A helix that displays greasy and aromatic side chains among lysines and arginines poses a mixed chemical problem: a binder must cover the nonpolar surface while leaving the charged groups with water or a polar partner. The site considered here, on an HNH endonuclease signature motif containing protein from Enterobacterales, combined such a helical surface with a neighbouring strand. Nothing was measured, and every structure and outcome described below came from computational prediction.

The target sequence, possibly a single domain of the protein, was: MDQETLKSILKYDAFSGLFSWAVKRQKVVVGSVAGSKNSLGYVQIKISGKLYHAHRLAWLYVYGYMPEKEIDHINRIRDDNRIANLREATSQLNSLNTGIYKNNTSGSKGIYYNKRAKKWQAQILVDGKREYLGLYDDVKRADIAYRIANHFRLAKLD

The starting design was a 64-residue minibinder: MTEEEMEEELRGVVRQAHEDGKTRNEAVFLIIRAAETFPPEQWHMLFRVIPKLVRSKEMDNFVQ

Computed backbone of the complex, before any changes:
Amino acid sequence: MDQETLKSILKYDAFSGLFSWAVKRQKVVVGSVAGSKNSLGYVQIKISGKLYHAHRLAWLYVYGYMPEKEIDHINRIRDDNRIANLREATSQLNSLNTGIYKNNTSGSKGIYYNKRAKKWQAQILVDGKREYLGLYDDVKRADIAYRIANHFRLAKLD
Amino acid sequence: MTEEEMEEELRGVVRQAHEDGKTRNEAVFLIIRAAETFPPEQWHMLFRVIPKLVRSKEMDNFVQ
Repeated sequence: MDQETLKSILKYDAFSGLFSWAVKRQKVVVGSVAGSKNSLGYVQIKISGKLYHAHRLAWLYVYGYMPEKEIDHINRIRDDNRIANLREATSQLNSLNTGIYKNNTSGSKGIYYNKRAKKWQAQILVDGKREYLGLYDDVKRADIAYRIANHFRLAKLD
Repeated sequence: MTEEEMEEELRGVVRQAHEDGKTRNEAVFLIIRAAETFPPEQWHMLFRVIPKLVRSKEMDNFVQ
């Protein structure tokens, strides 16, 4: 399974964490939410007879590579598959290293280069919670996304 | 496109988001996605348009 194949079958909304079907399949309505929760609380999606964990598909969809390690849910809610709520088993160390990788345009708090995705990632902190904005080929596009979100000042969580 | 056309396109995004029952934060993310489609030579207009949109009646709909 690669990113292009995944995107041809499913649509992922990074803000809800939900997949929906992009193509008609047996007994599936285009646009309907894909997947079902297993007995352990993880969402699984059946594609061509094989079950995939939705959190791993979300990672592939967003970053363009399948993680080699396990993916953790940061808030421990196993069906919350928003990309901002997912991390690799070593992501705590990588998050510290990400803080060291300032982008060349600003040393900006919300923009960094994601080496494994080979793209610029934009994010913004809202009440100490990271909100994912986008992943871009160009640092200027990441900066635009950050500045728009910052100007509107996303609503605080209660 | 002109600055006025960009502003109206983004106001339309906000109206549609409200009609679709999106939250204010979801509308902001939709604005970001729409802005990603603009040509790089027009990005300077965003810095004038976005402050107007922040104060717009369309954005006020999410507080009612």

In the starting model, the binder met the target mainly through its second and third helices. These lay against the target's helical stretch from Lys140 to Ala155, and helix 2 also reached the target's Phe15, Leu133 and Tyr136. In each trial, a script mutated the best design so far, called the parent sequence, and the variant was ranked against that parent.

Trial 1 introduced V28I in binder helix 2, where valine rested against target Phe152 and Leu154. The rank was essentially unchanged, and the parent sequence was kept. Ile28 touched only Phe152, while binder Asn25 lost its contacts with target Leu154 and Ala155 and binder Glu26 reached target Phe15. The extra carbon seemed to rearrange the local contacts without net benefit.

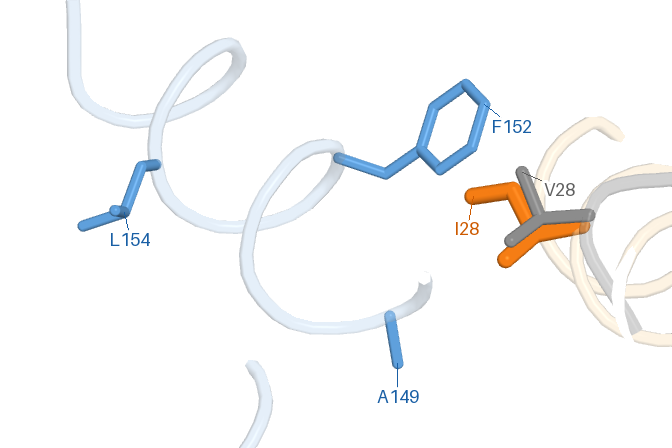
V28I is shown with target Ala149, Phe152 and Leu154, with the old side chain in gray, the new one in orange and target residues in blue. Dashes in these pictures mark polar contacts in a single prediction; some don't hold up in repeat predictions, and the text doesn't count them.

Trial 2 tested F29M, replacing a helix 2 ring that contacted target Phe15, Leu133 and Leu154. This variant ranked about level with the parent sequence and was not retained. The binder shifted, and Met29 kept only the contact with Leu133, which suggested that the wider reach of the ring was dispensable.

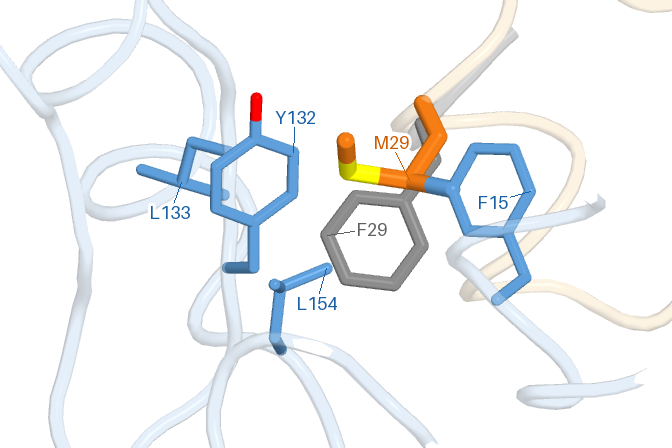
F29M is shown with target Phe15, Tyr132, Leu133 and Leu154.

Trial 3 combined A35G and F47I. Ala35, in binder helix 2, grazed target Ile148, and Phe47, in helix 3, lay against target Ile144 and Arg147. The pair ranked lower, and the variant could not be placed reliably on the target. Glycine tends to destabilize helices and isoleucine has less reach than phenylalanine, so either mutation or both could have been responsible.

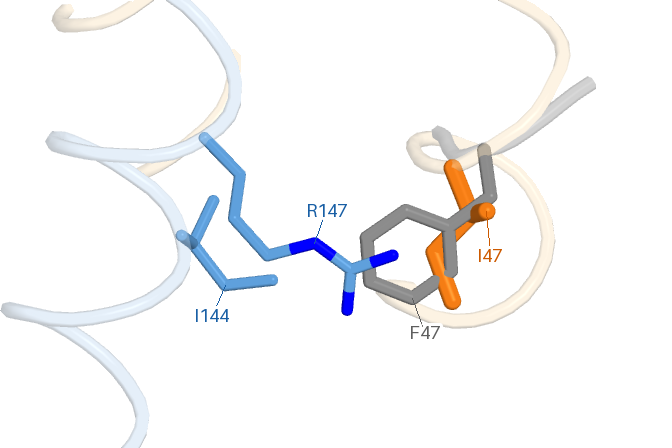
F47I is overlaid on the parent's pose beside target Ile144 and Arg147.

In trial 4, L46K altered a helix 3 leucine that made only glancing contact with target Ile144. The variant ranked far lower. No dependable binding arrangement emerged. Given its slight contact with the target, the leucine may have mattered more for nonpolar packing within the binder, a role poorly suited to a charged lysine.

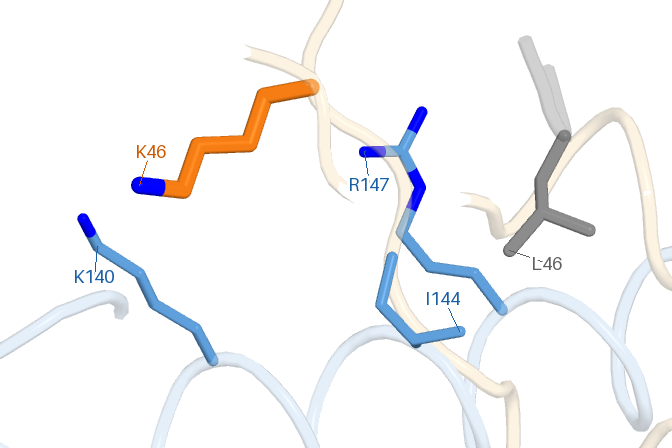
L46K is overlaid on the parent's pose near target Lys140, Ile144 and Arg147.

Trial 5 made I50F in helix 3, where isoleucine sat among target Ile148, His151 and Phe152. It ranked lower than the parent sequence, and the position of the binder became uncertain. A larger, rigid ring probably fitted poorly into a space that already accommodated a compact branched side chain.

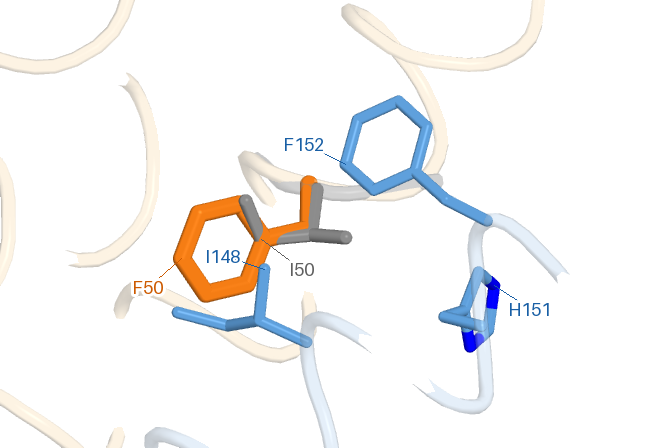
I50F is superimposed on the parent's pose with target Ile148, His151 and Phe152.

Trial 6 applied L46S to the helix 3 leucine that skimmed target Ile144. The result ranked far lower, with no well-defined complex. Serine is small and neutral, so the length or charge of lysine could not be the whole explanation at this position. Loss of the hydrophobic leucine was the likelier common cause.

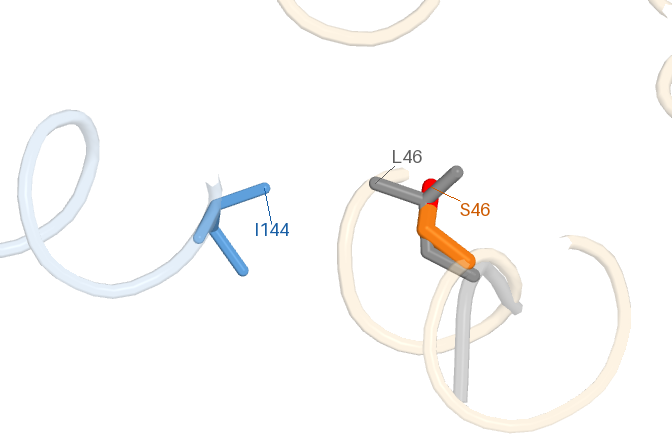
L46S is superimposed on the parent's pose beside target Ile144.

Trial 7 placed A35R in helix 2, where the alanine lay just within reach of target Ile148. This design ranked far lower. The prediction gave no trustworthy placement from which to read new contacts. A long, charged arginine plausibly lacked room here, and the nearby target Arg141 may have added repulsion.

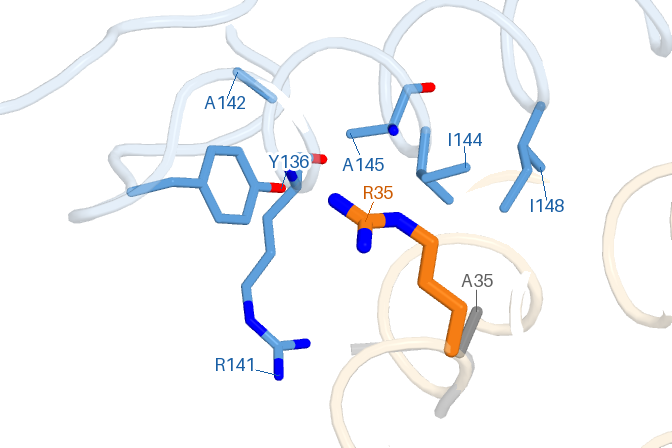
A35R is laid onto the parent's pose among target Tyr136, Arg141, Ile144, Ala145 and Ile148.

Trial 8 examined R24K in helix 2. The arginine leaned on target Phe152 and formed a hydrogen bond to its backbone. With lysine the design ranked lower and had no settled position on the target. Because the positive charge was preserved, the result pointed to a role for the flat guanidinium group of arginine, whose reach and hydrogen-bonding geometry lysine cannot reproduce.

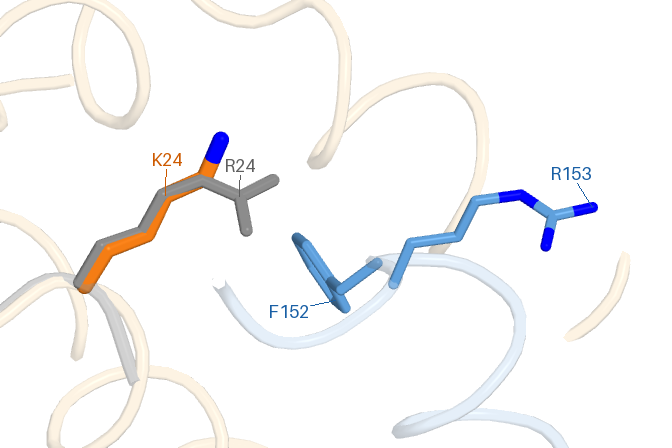
R24K is laid onto the parent's pose beside target Phe152 and Arg153.

Trial 9 applied F29L to the helix 2 phenylalanine that touched target Phe15, Leu133 and Leu154. The variant ranked higher and became the parent sequence. In a shifted pose, Leu29 contacted only Leu133, and binder Asn25 no longer reached target Leu154 or Ala155. The contacts alone did not explain the gain, since methionine had kept the same partner. Leucine, smaller than phenylalanine and less flexible than methionine, may have seated the helix more favorably.

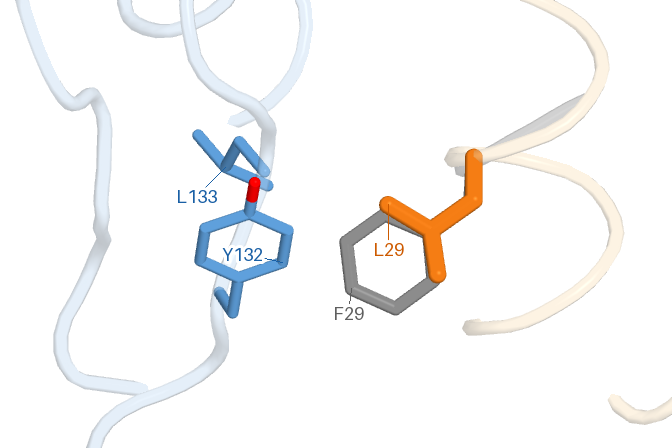
F29L is shown with target Tyr132 and Leu133, with the previous binder overlaid on the new pose.

Trial 10 added A35K and P39N to the parent sequence carrying F29L. Binder Ala35 brushed target Ile148, whereas Pro39, in a binder loop, had no consistent target contact. The combination ranked lower, and its binding geometry was unresolved. Crowding by lysine would agree with the result for A35R, but removing proline could also have loosened the loop, and the effects were not separated.

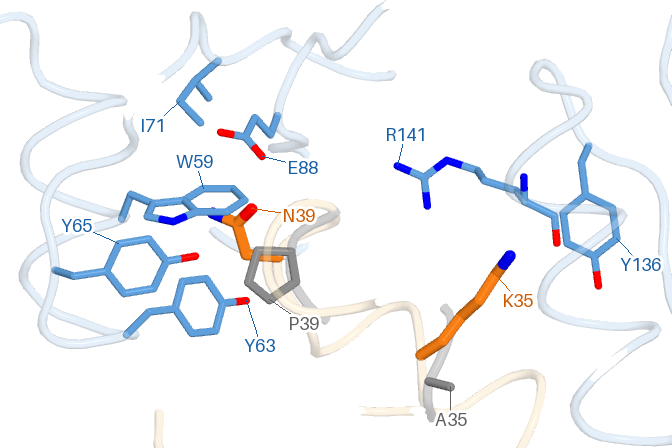
A35K and P39N are overlaid on the parent's pose with target residues including Trp59, Tyr63, Tyr65, Tyr136 and Arg141.

In trial 11, I31M changed a helix 2 residue that pressed against target Phe152. The methionine variant ranked far lower, and no reliable complex was predicted. Both side chains are nonpolar and similar in size, so the branched shape of isoleucine probably mattered, either against the target ring or within the binder.

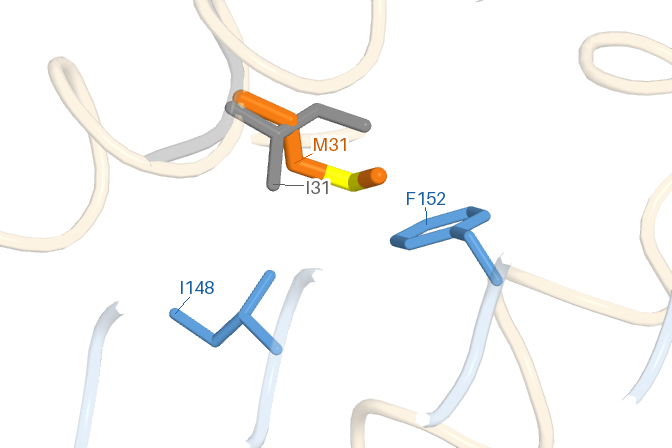
I31M is overlaid on the parent's pose next to target Ile148 and Phe152.

Trial 12 tested F47Y, adding a hydroxyl to the helix 3 ring that contacted target Ile144 and Arg147. It ranked lower. The pose shifted, and Tyr47 instead met target Ala14, Phe15 and Ile83. A hydroxyl is costly to bury without a partner, which may have made the original setting less suitable for the ring.

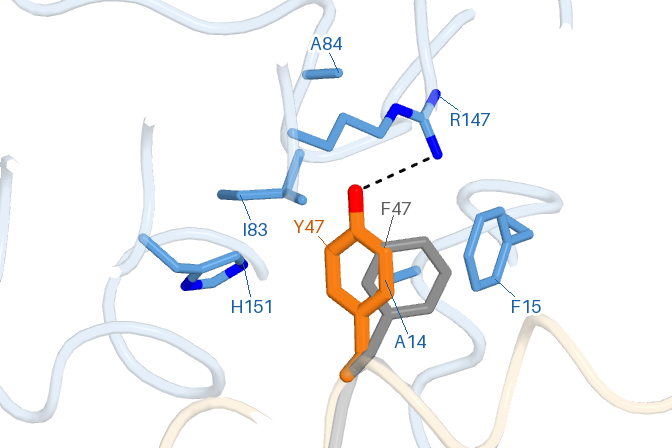
F47Y is shown with target Ala14, Phe15, Ile83, Arg147 and His151, with the previous binder laid onto the new pose.

Trial 13 introduced E41S in helix 3, at a glutamate with no persistent target contact. This variant ranked far higher, and E41S joined F29L in the parent sequence. Ser41 had no steady partner either, but the binder shifted. The backbone of its Phe38 gained a hydrogen bond to target Arg141, and its Phe47 gained contacts with target Ile148 and His151. The benefit therefore appeared indirect, perhaps arising because a small, neutral residue let the loop and the start of helix 3 settle differently.

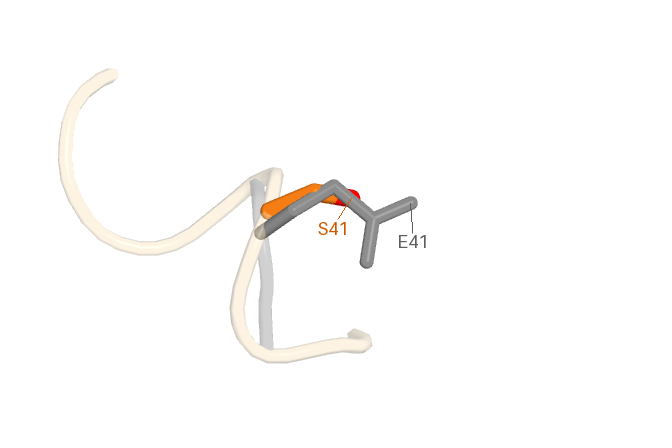
E41S is shown with the previous binder laid onto the new pose and no target residue near enough to draw.

Trial 14 made R24F, replacing the helix 2 arginine that touched target Phe152 and hydrogen-bonded to its backbone. The design ranked far lower. It adopted a different pose, with Phe24 against target Arg141 and Ile144, toward the opposite end of the helical site. A phenyl ring cannot donate that hydrogen bond, and together with R24K this suggested that arginine helped to hold the binder in register.

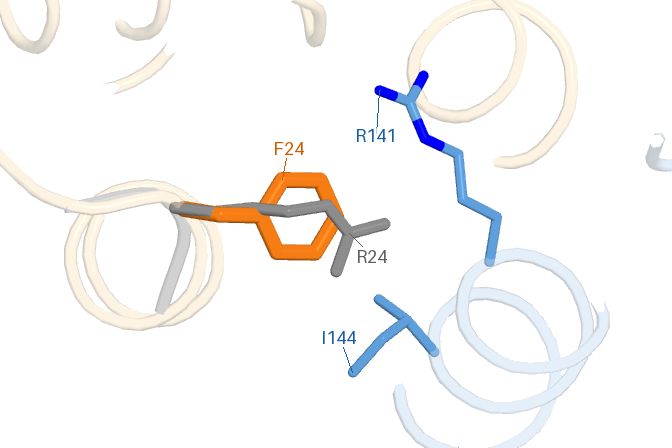
R24F is shown with target Arg141 and Ile144, with the previous binder superimposed on the new pose.

Trial 15 paired N25M in helix 2 with V54A in helix 3. In the parent sequence, Asn25 had no lasting target contact, while Val54 touched target His151 and Phe152. The double mutant ranked higher, and both mutations were carried forward. Met25 reached target Glu131, and Ala54 retained only Phe152. Binder Ile50 and Pro51 regained contact with target Phe152 and His151, respectively, and binder Arg24 exchanged its packing against Phe152 for target Lys156 while keeping its hydrogen bond. Methionine may have extended the interface and alanine may have let helix 3 approach more closely, but neither was tested alone.

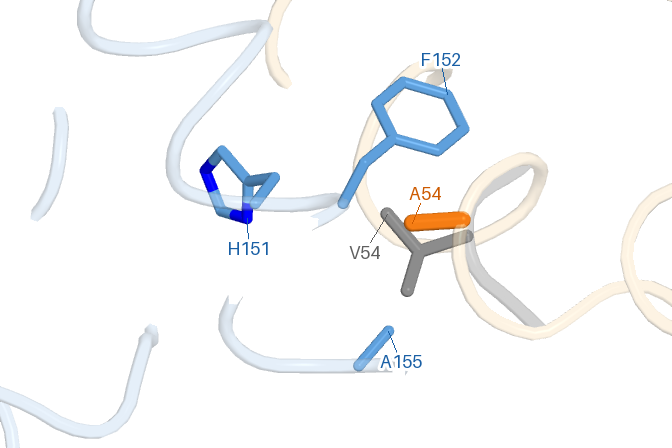
V54A is shown with target His151, Phe152 and Ala155, with the previous binder overlaid on the new pose.

Trial 16 examined L46Y at the helix 3 leucine, which now lightly touched target Ile144 and Ile148. The variant ranked lower and was set aside. Tyr46 grazed only Ile144, and the adjacent binder Phe47 lost its contacts with target Ile144 and Ile148. The bulky ring probably disturbed its neighbour, consistent with a supporting role for leucine that lysine and serine had also failed to fill.

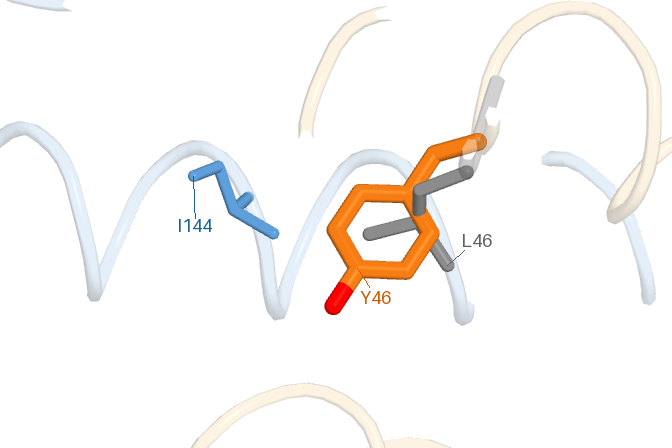
L46Y is shown beside target Ile144, with the previous binder laid onto the new pose.

The best design overall came from trial 15 and carried N25M, F29L, E41S and V54A. It ranked far higher than the starting design and had a well-defined predicted interface.

Its sequence was: MTEEEMEEELRGVVRQAHEDGKTRMEAVLLIIRAAETFPPSQWHMLFRVIPKLARSKEMDNFVQ

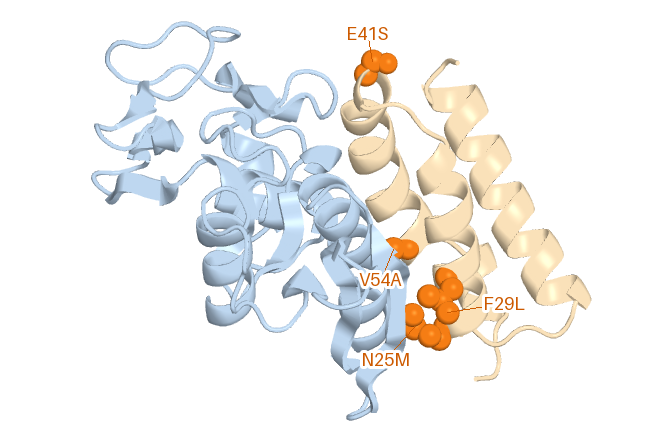
The whole final complex is shown with the target in pale blue, the binder in pale orange and the side chains that differ from the start as orange spheres.

Taken together, the predictions favored a closely fitted nonpolar face over target Ile144, Ile148, His151 and Phe152. Binder Val28, Ile31 and Ile32 supplied it from helix 2, and Trp43, Phe47, Ile50, Pro51, Leu53 and Ala54 from helix 3, joined by Met59 from helix 4. Among the residues compared, isoleucine was preferred at binder positions 31 and 50, phenylalanine at 47, and leucine at both 29 and the supporting position 46.

Polar contacts bordered this face, with arginine preferred at binder position 24 for the backbone of target Phe152. Binder Arg33 hydrogen-bonded to the backbone of target Leu133, binder Glu36 to target Tyr136, and the backbone of binder Glu36 and Phe38 to target Arg141, while binder Arg55 formed a salt bridge with target Asp158, although these binder residues were never varied. The predictions also favored serine over glutamate at binder position 41, and Met25 together with Ala54. They disfavored a long, charged side chain in place of Ala35, polar or aromatic replacements for Leu46, and even seemingly conservative mutations of Arg24, Ile31 or Phe47.